# Fitting a helical minibinder to adenosylcobinamide kinase

How does a helix grip a surface with few large side chains to hold? This site on adenosylcobinamide kinase from Eubacteriales consists largely of loops rich in glycine and alanine, with a few hydrophobic and charged groups nearby. A binder must fit against exposed backbone while compensating for any water it strips from polar atoms.

Target sequence: MILVIGGYAAGKKEYVRSLGYQEKDFTTDPQEEKPVVYGLETLAAQAGEGWESLVPGLVEKEVVICQEVGSGVIPLEKEARQMREYTGRLCTALAEQADRVVRLFCGIPTIIKE

Starting binder, 72 residues: SEYLKKFGEALLKYVLGKFSSDEDFLSYVRKRFGEEGEKRAINRIKELKSLSPEELEEFIKEHKRIIKELNQ

In silico complex, binder last:
Amino acid sequence: MILVIGGYAAGKKEYVRSLGYQEKDFTTDPQEEKPVVYGLETLAAQAGEGWESLVPGLVEKEVVICQEVGSGVIPLEKEARQMREYTGRLCTALAEQADRVVRLFCGIPTIIKE
Amino acid sequence: SEYLKKFGEALLKYVLGKFSSDEDFLSYVRKRFGEEGEKRAINRIKELKSLSPEELEEFIKEHKRIIKELNQ
């Protein structure tokens, strides 16, 4: 599995498309038979404390896209902070099992792990 | 890389309003980073213009953090 990370407007989907994937290959549902998963924030929010159960299915995908967020905007609500925490833990766990980690910055990819 | 740092700094200046227009920014980018850099900047502007004000604030903070990281 290739983990693609980056912030807003970093060009993550553009990069994944450059690998040969088309819009039809993208899903927010890891149970769909599609090679690219994005929108991990929603998946982690739905799983809550059960977020670790998402890891095996996501590791079997070809590409997983993770929205990298800075420390600048911290939600005031406890539940929103918990959901941000679970998303971060999920992405960290995926990075540990990924064959490759690519970070996008300004539309430029950097291989962080291989 | 030095290219990534310089491009990142240019894009930050654009977002902070340091250029008179999109065309001025793109002309600057073309001169310094070539045609490929200009194409990249066009794609970055397109994505940036789709952001909400809150997402743009997050972009600025994250972008500054990565530029600082690259300078170390």

All structures and binding outcomes here are computed, not measured.

Initially, binder helix 1 lies against target Phe105, Cys106 and Ile108. Helix 3 meets target Ala9 and Glu14 along with residues 106–108, while helix 4 reaches target Tyr8 and Phe105. Each mutant is built on and compared with the best design so far, called the reference.

## 1. L11A, E55R, F59W and I66P

Binding under these swaps is predicted to be severely impaired. In the reference, binder Leu11 touches target Cys106, Glu55 and Phe59 meet target Tyr8, and Ile66 rests on target Phe105. The mutant has no reliable bound structure, so its contacts are unknown. Proline lacks the amide hydrogen a helix needs and may disrupt helix 4, but no swap is tested separately.

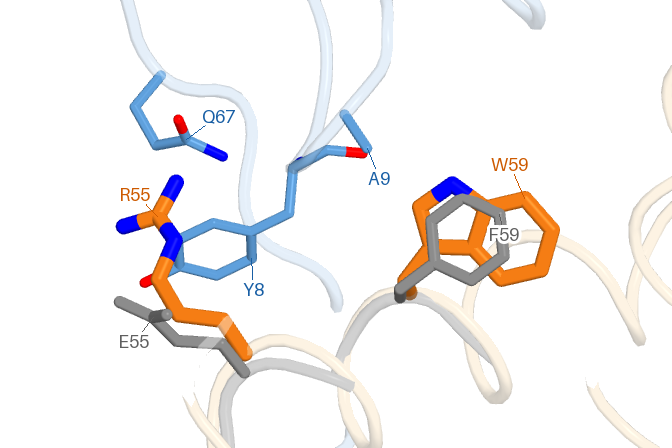
F59W and E55R, laid onto the reference pose near target Tyr8, Ala9 and Gln67, with old side chains gray, new ones orange and target residues blue. Dashes in these pictures mark polar contacts in a single prediction; the description keeps to bonds found in a majority of the models.

## 2. R40N, R44Q, E62A and E69L

With these swaps, binding drops in the model. On binder helix 3, Asn40 trades contact with target Ile108 for a hydrogen bond to the backbone of target Cys106. Binder Gln44 bonds to the backbone of target Ala9 and Gly107 but lacks arginine's salt bridge to target Glu14. On helix 4, Ala62 has no lasting partner, and Leu69 gives up a salt bridge to target Arg103. The new hydrogen bonds apparently fail to offset the combined losses.

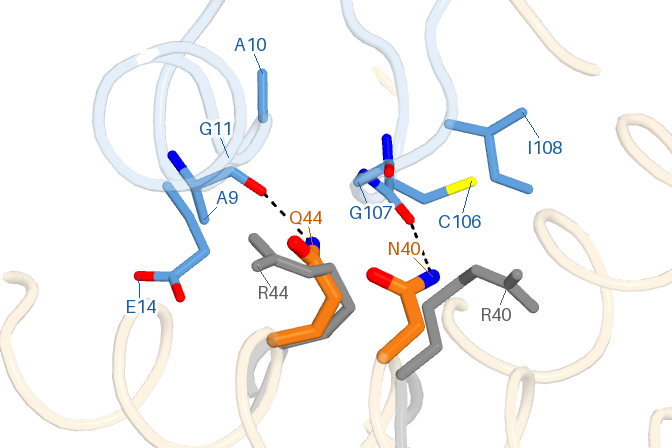
R44Q and R40N beside target Ala9, Glu14, Cys106, Gly107 and Ile108.

## 3. R44L

In silico, R44L should raise affinity for the target. Binder Arg44, on helix 3, formed a salt bridge with target Glu14 and a hydrogen bond to the backbone of target Ala9. Leucine gives up both and nestles against target Ala10 and Cys106. Binder Glu47 also no longer sits close to the like charge of target Glu14.

A compact hydrocarbon probably suits this spot between loops better than a charged group that is costly to dehydrate. This mutant becomes the reference.

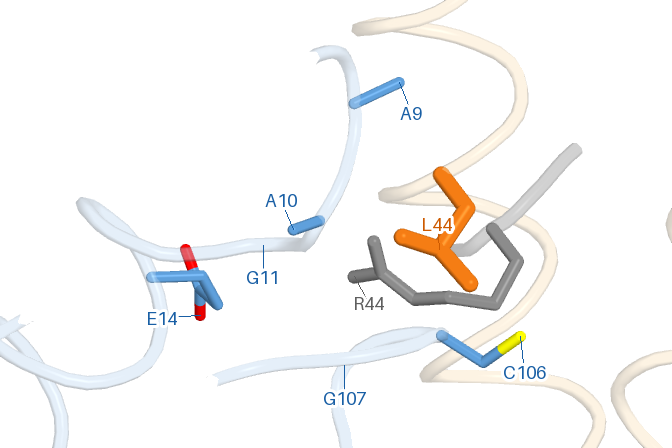
R44L among target Ala9, Ala10, Glu14, Cys106 and Gly107.

## 4. E55Q

One would expect the E55Q mutant to bind about as tightly as the reference. Glutamate and glutamine are similar in shape, and at this helix 4 position both lie against target Tyr8. The charge seems to matter little to that contact. The swap is not kept.

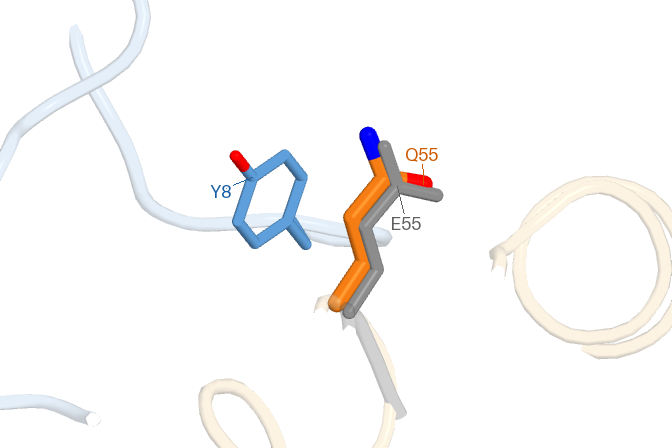
E55Q next to target Tyr8.

## 5. L44F, E47P, L51F and E62N

Predicted binding is greatly weakened under this set, and the model cannot place the mutant with confidence. In the reference, binder Glu47 and Glu62 hydrogen-bond to the backbones of target Gly11 and Ser71, respectively, and the loop residue Leu51 touches target Tyr8. Proline could remove the first bond and bend helix 3, while the phenylalanines could crowd the target loops. The causes cannot be separated.

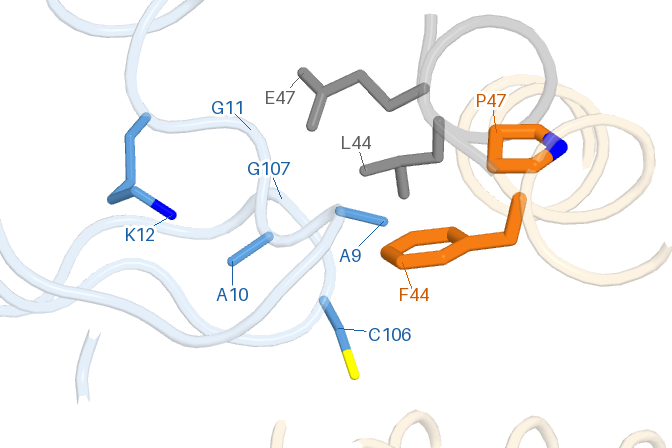
L44F and E47P near target Ala9, Ala10, Gly11 and Cys106.

## 6. L11N

With L11N, modelled binding falls sharply. Both side chains only graze target Cys106 from binder helix 1, so direct contact explains little. Elsewhere, binder Arg40 and Leu44 lose touch with that cysteine, although Arg40 gains a hydrogen bond to the backbone of target Gly107. Leu11 may provide hydrophobic support that holds its neighbours in place, which a polar asparagine would do poorly.

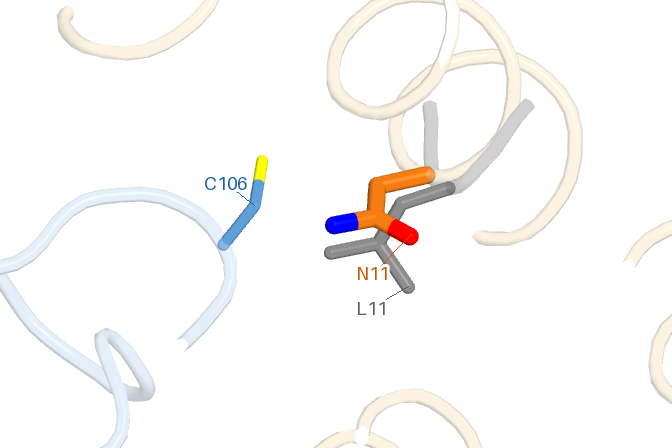
L11N beside target Cys106.

## 7. N43S, E47N, R65L and L70A

These swaps should lower affinity substantially, according to the calculation, which finds no dependable binding geometry. On binder helix 3, Asn43 had touched target Glu14, and Glu47 had bonded to the backbone of target Gly11. Their shorter replacements may not reach. On helix 4, leucine cannot reproduce Arg65's hydrogen bond to target Ser71, while Leu70 had only brushed target Phe105. Any of these changes may contribute.

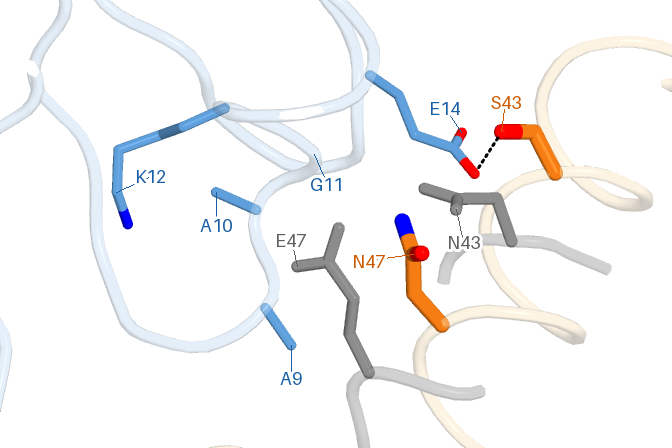
E47N and N43S near target Ala9, Gly11 and Glu14.

## 8. I66R

The I66R mutant is expected to bind about as well as the reference. Like isoleucine, binder Arg66 leans from helix 4 onto target Phe105, though it also brings a positive charge near target Arg103. Its long hydrocarbon stem may supply enough contact, with the flexible tip limiting repulsion. The reference keeps Ile66.

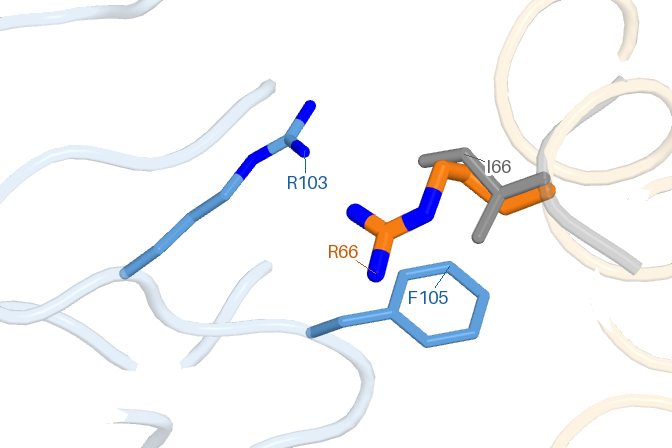
I66R beside target Arg103 and Phe105.

## 9. G8A, K13D, E55Q and F59W

Binding under these swaps is predicted to improve. Where binder Gly8 only skimmed target Cys106, Ala8 meets target Phe105, and alanine also generally stabilizes helices. On helix 4, Trp59 loses phenylalanine's contact with target Ala9 but stays against target Tyr8 and hydrogen-bonds to its backbone, a bond that phenylalanine's ring cannot donate. Binder Gln55 still touches that tyrosine, and position 13 has no persistent target partner before or after.

Ala8 and Trp59 are plausible contributors, especially as E55Q alone was neutral, but neither is isolated. F59W also appeared in mutant 1, where its companions may have masked any benefit. All four swaps enter the reference.

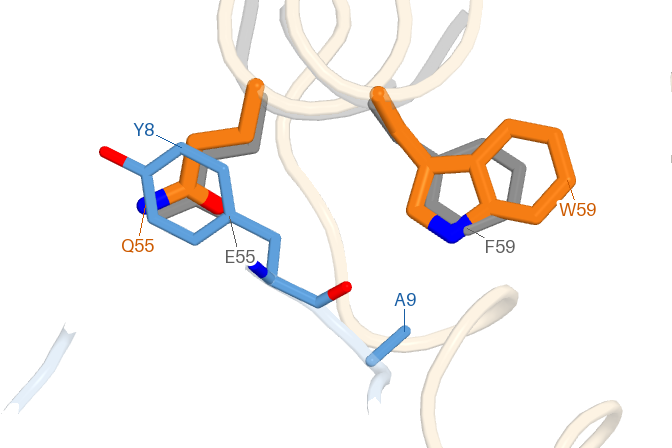
F59W and E55Q beside target Tyr8 and Ala9.

## 10. Y3M, R40L, E47V and L48F

Here computed binding drops steeply, leaving the bound arrangement uncertain. Binder Tyr3 and Arg40 had flanked target Ile108, and both are replaced. Valine's side chain cannot make the hydrogen bonds from binder Glu47 to the backbone of target Ala10 and Gly11, and binder Phe48 may be too bulky beside target Ala9. Added hydrophobic character does not guarantee a better fit.

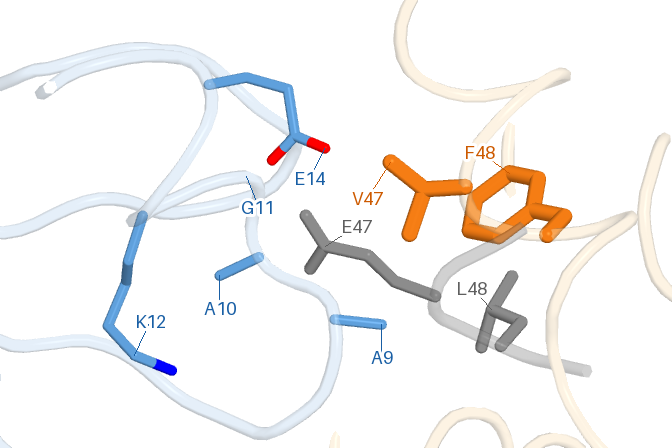
E47V and L48F near target Ala9, Ala10 and Gly11.

## 11. L4F, N43D, K61A and I66M

In silico, this combination should greatly reduce affinity. Binder Phe4 preserves leucine's contacts with target Phe105 and Ile108, and Met66 still meets target Phe105. However, binder Asp43 sets a negative charge beside target Glu14, and Ala61 loses lysine's contact with target Gly72 and Val73. Binder Ala8 and Trp59 also stop resting on target Phe105 and Tyr8, respectively. Repulsion and a looser fit may share responsibility.

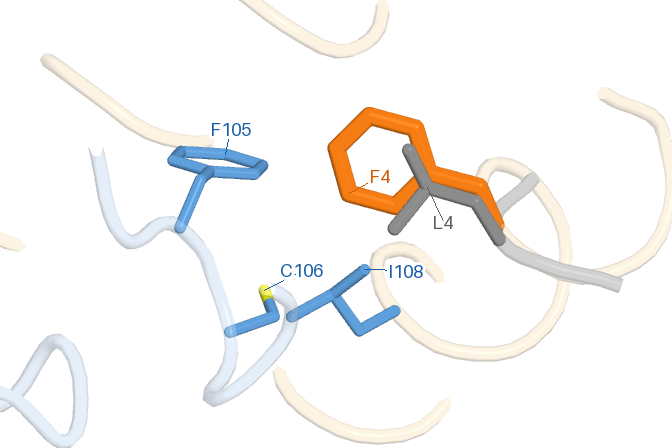
L4F beside target Phe105, Cys106 and Ile108.

## 12. L4I, L44W, E62D and R65E

One would expect this mutant to bind far more weakly, and no trustworthy complex emerges. Binder Leu44 had fitted among target Ala10, Cys106 and Gly107, where tryptophan may be too large. Isoleucine changes the branching at binder position 4, which faced target Phe105 and Ile108. Binder Glu62 and Arg65 had only glancing contacts near target Ser71. Crowding at 44 is plausible but unproven.

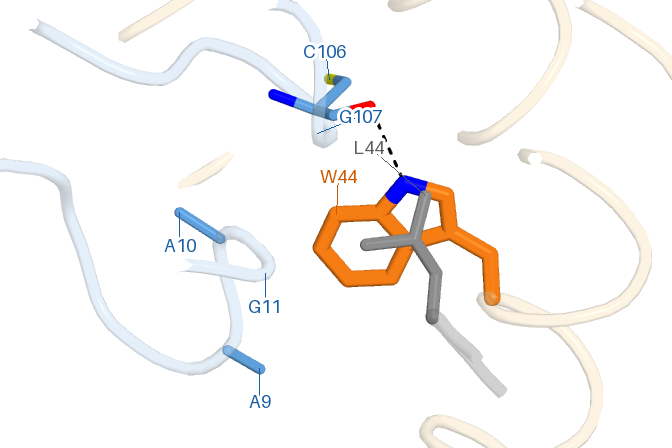
L44W among target Ala9, Ala10, Cys106 and Gly107.

## 13. H63W

Under H63W, predicted binding is strongly impaired. Binder His63, on helix 4, rests against target Phe105. Tryptophan keeps that contact and also reaches target Cys106, as does binder Arg40. These contacts do not explain the decline, though the larger ring may strain the fit between the helices. Touching more of the target need not help.

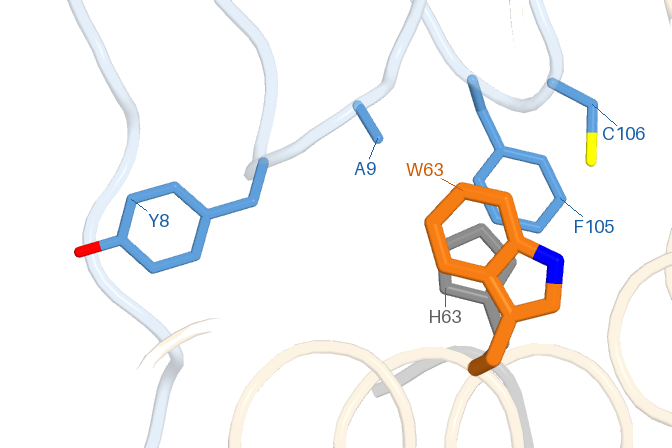
H63W near target Tyr8, Ala9, Phe105 and Cys106.

## 14. F7W, N43Y, L44S and Q55Y

With these swaps, binding falls markedly in the model. Binder Trp7 adds a hydrogen bond to the backbone of target Cys106 and reaches target Ile108, while Tyr43 and Tyr55 retain contact with target Glu14 and Tyr8, respectively. Binder Ser44, however, only brushes target Cys106, giving up leucine's contacts with target Ala10 and Gly107. Binder Glu47 also loses its bond to target Ala10. An underfilled position 44 would agree with mutant 3, although the new aromatics may also contribute.

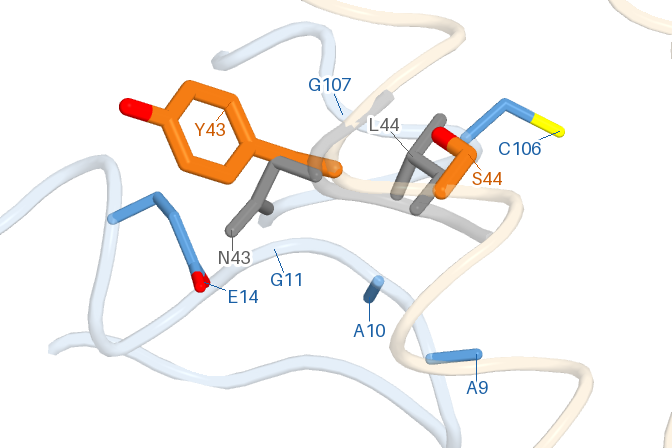
L44S and N43Y near target Ala10, Glu14, Cys106 and Gly107.

## 15. E62V

E62V should leave computed affinity essentially unchanged. From binder helix 4, Glu62 makes only slight contact with target Gly70 and Ser71, whereas valine settles against that serine. A small nonpolar contact at this polar loop probably offers little. Glu62 stays in the reference.

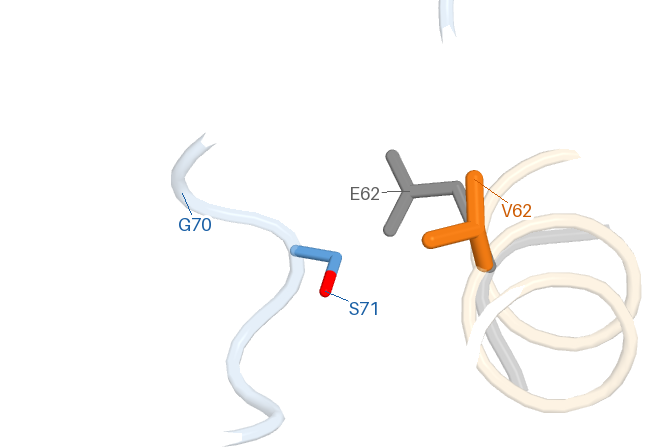
E62V beside target Gly70 and Ser71.

## 16. R40Q, E47N, E57D and E58K

This mutant is expected to bind much more weakly, and its position on the target is unresolved. Binder Arg40 had touched target Gly107 and Ile108, and Glu57 had touched target Val73. Both are shortened. Binder Asn47 may fall short of the backbone of target Ala10 and Gly11, while Lys58 reverses the charge that paired with target Arg84. These are reasonable suspects, none tested alone.

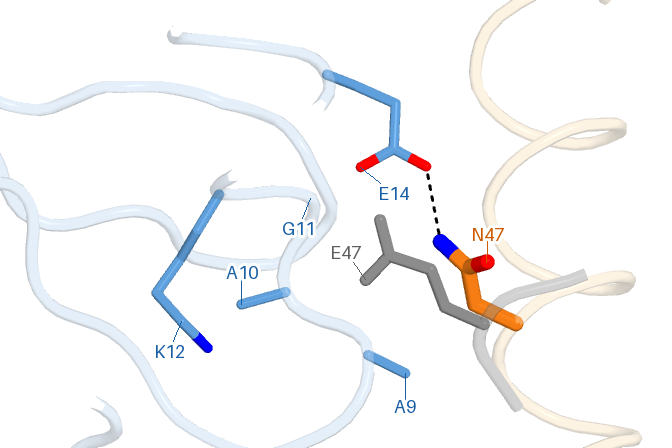
E47N near target Ala9, Ala10, Gly11 and Lys12.

## What this target asks of a binder

The best design is mutant 9, carrying G8A, K13D, R44L, E55Q and F59W. It has a confidently modelled interface and is predicted to bind far better than the starting design.

Final binder: SEYLKKFAEALLDYVLGKFSSDEDFLSYVRKRFGEEGEKRAINLIKELKSLSPEQLEEWIKEHKRIIKELNQ

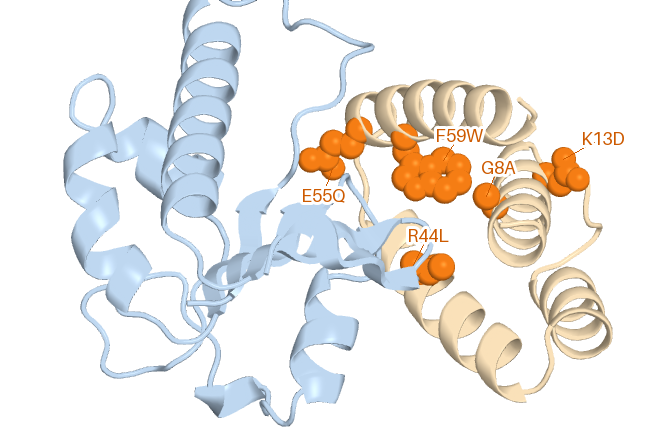
The final complex, with the target pale blue, the binder pale orange and side chains that differ from the start as orange spheres.

The predictions favor a medium-sized hydrophobic side chain at binder position 44, filling the space by target Ala10, Cys106 and Gly107. Single swaps also support keeping Leu11 and His63. Binder Tyr3, Leu4, Phe7 and Ala8 complete a largely nonpolar cover over target Phe105, Cys106 and Ile108.

Polar groups appear useful where they meet a matching partner: binder Glu47 at the backbone of target Ala10 and Gly11, Trp59 at the backbone of target Tyr8, and Glu58 at target Arg84. That evidence comes from combined swaps and is less certain. Binder positions 55, 62 and 66 tolerate glutamine, valine and arginine, respectively.

The predictions argue against asparagine at binder position 11 and tryptophan at 63. More tentatively, they disfavor prolines within the helices, aromatic or very small side chains at 44, shortening Glu47, and placing like charges beside target Glu14 or Arg84.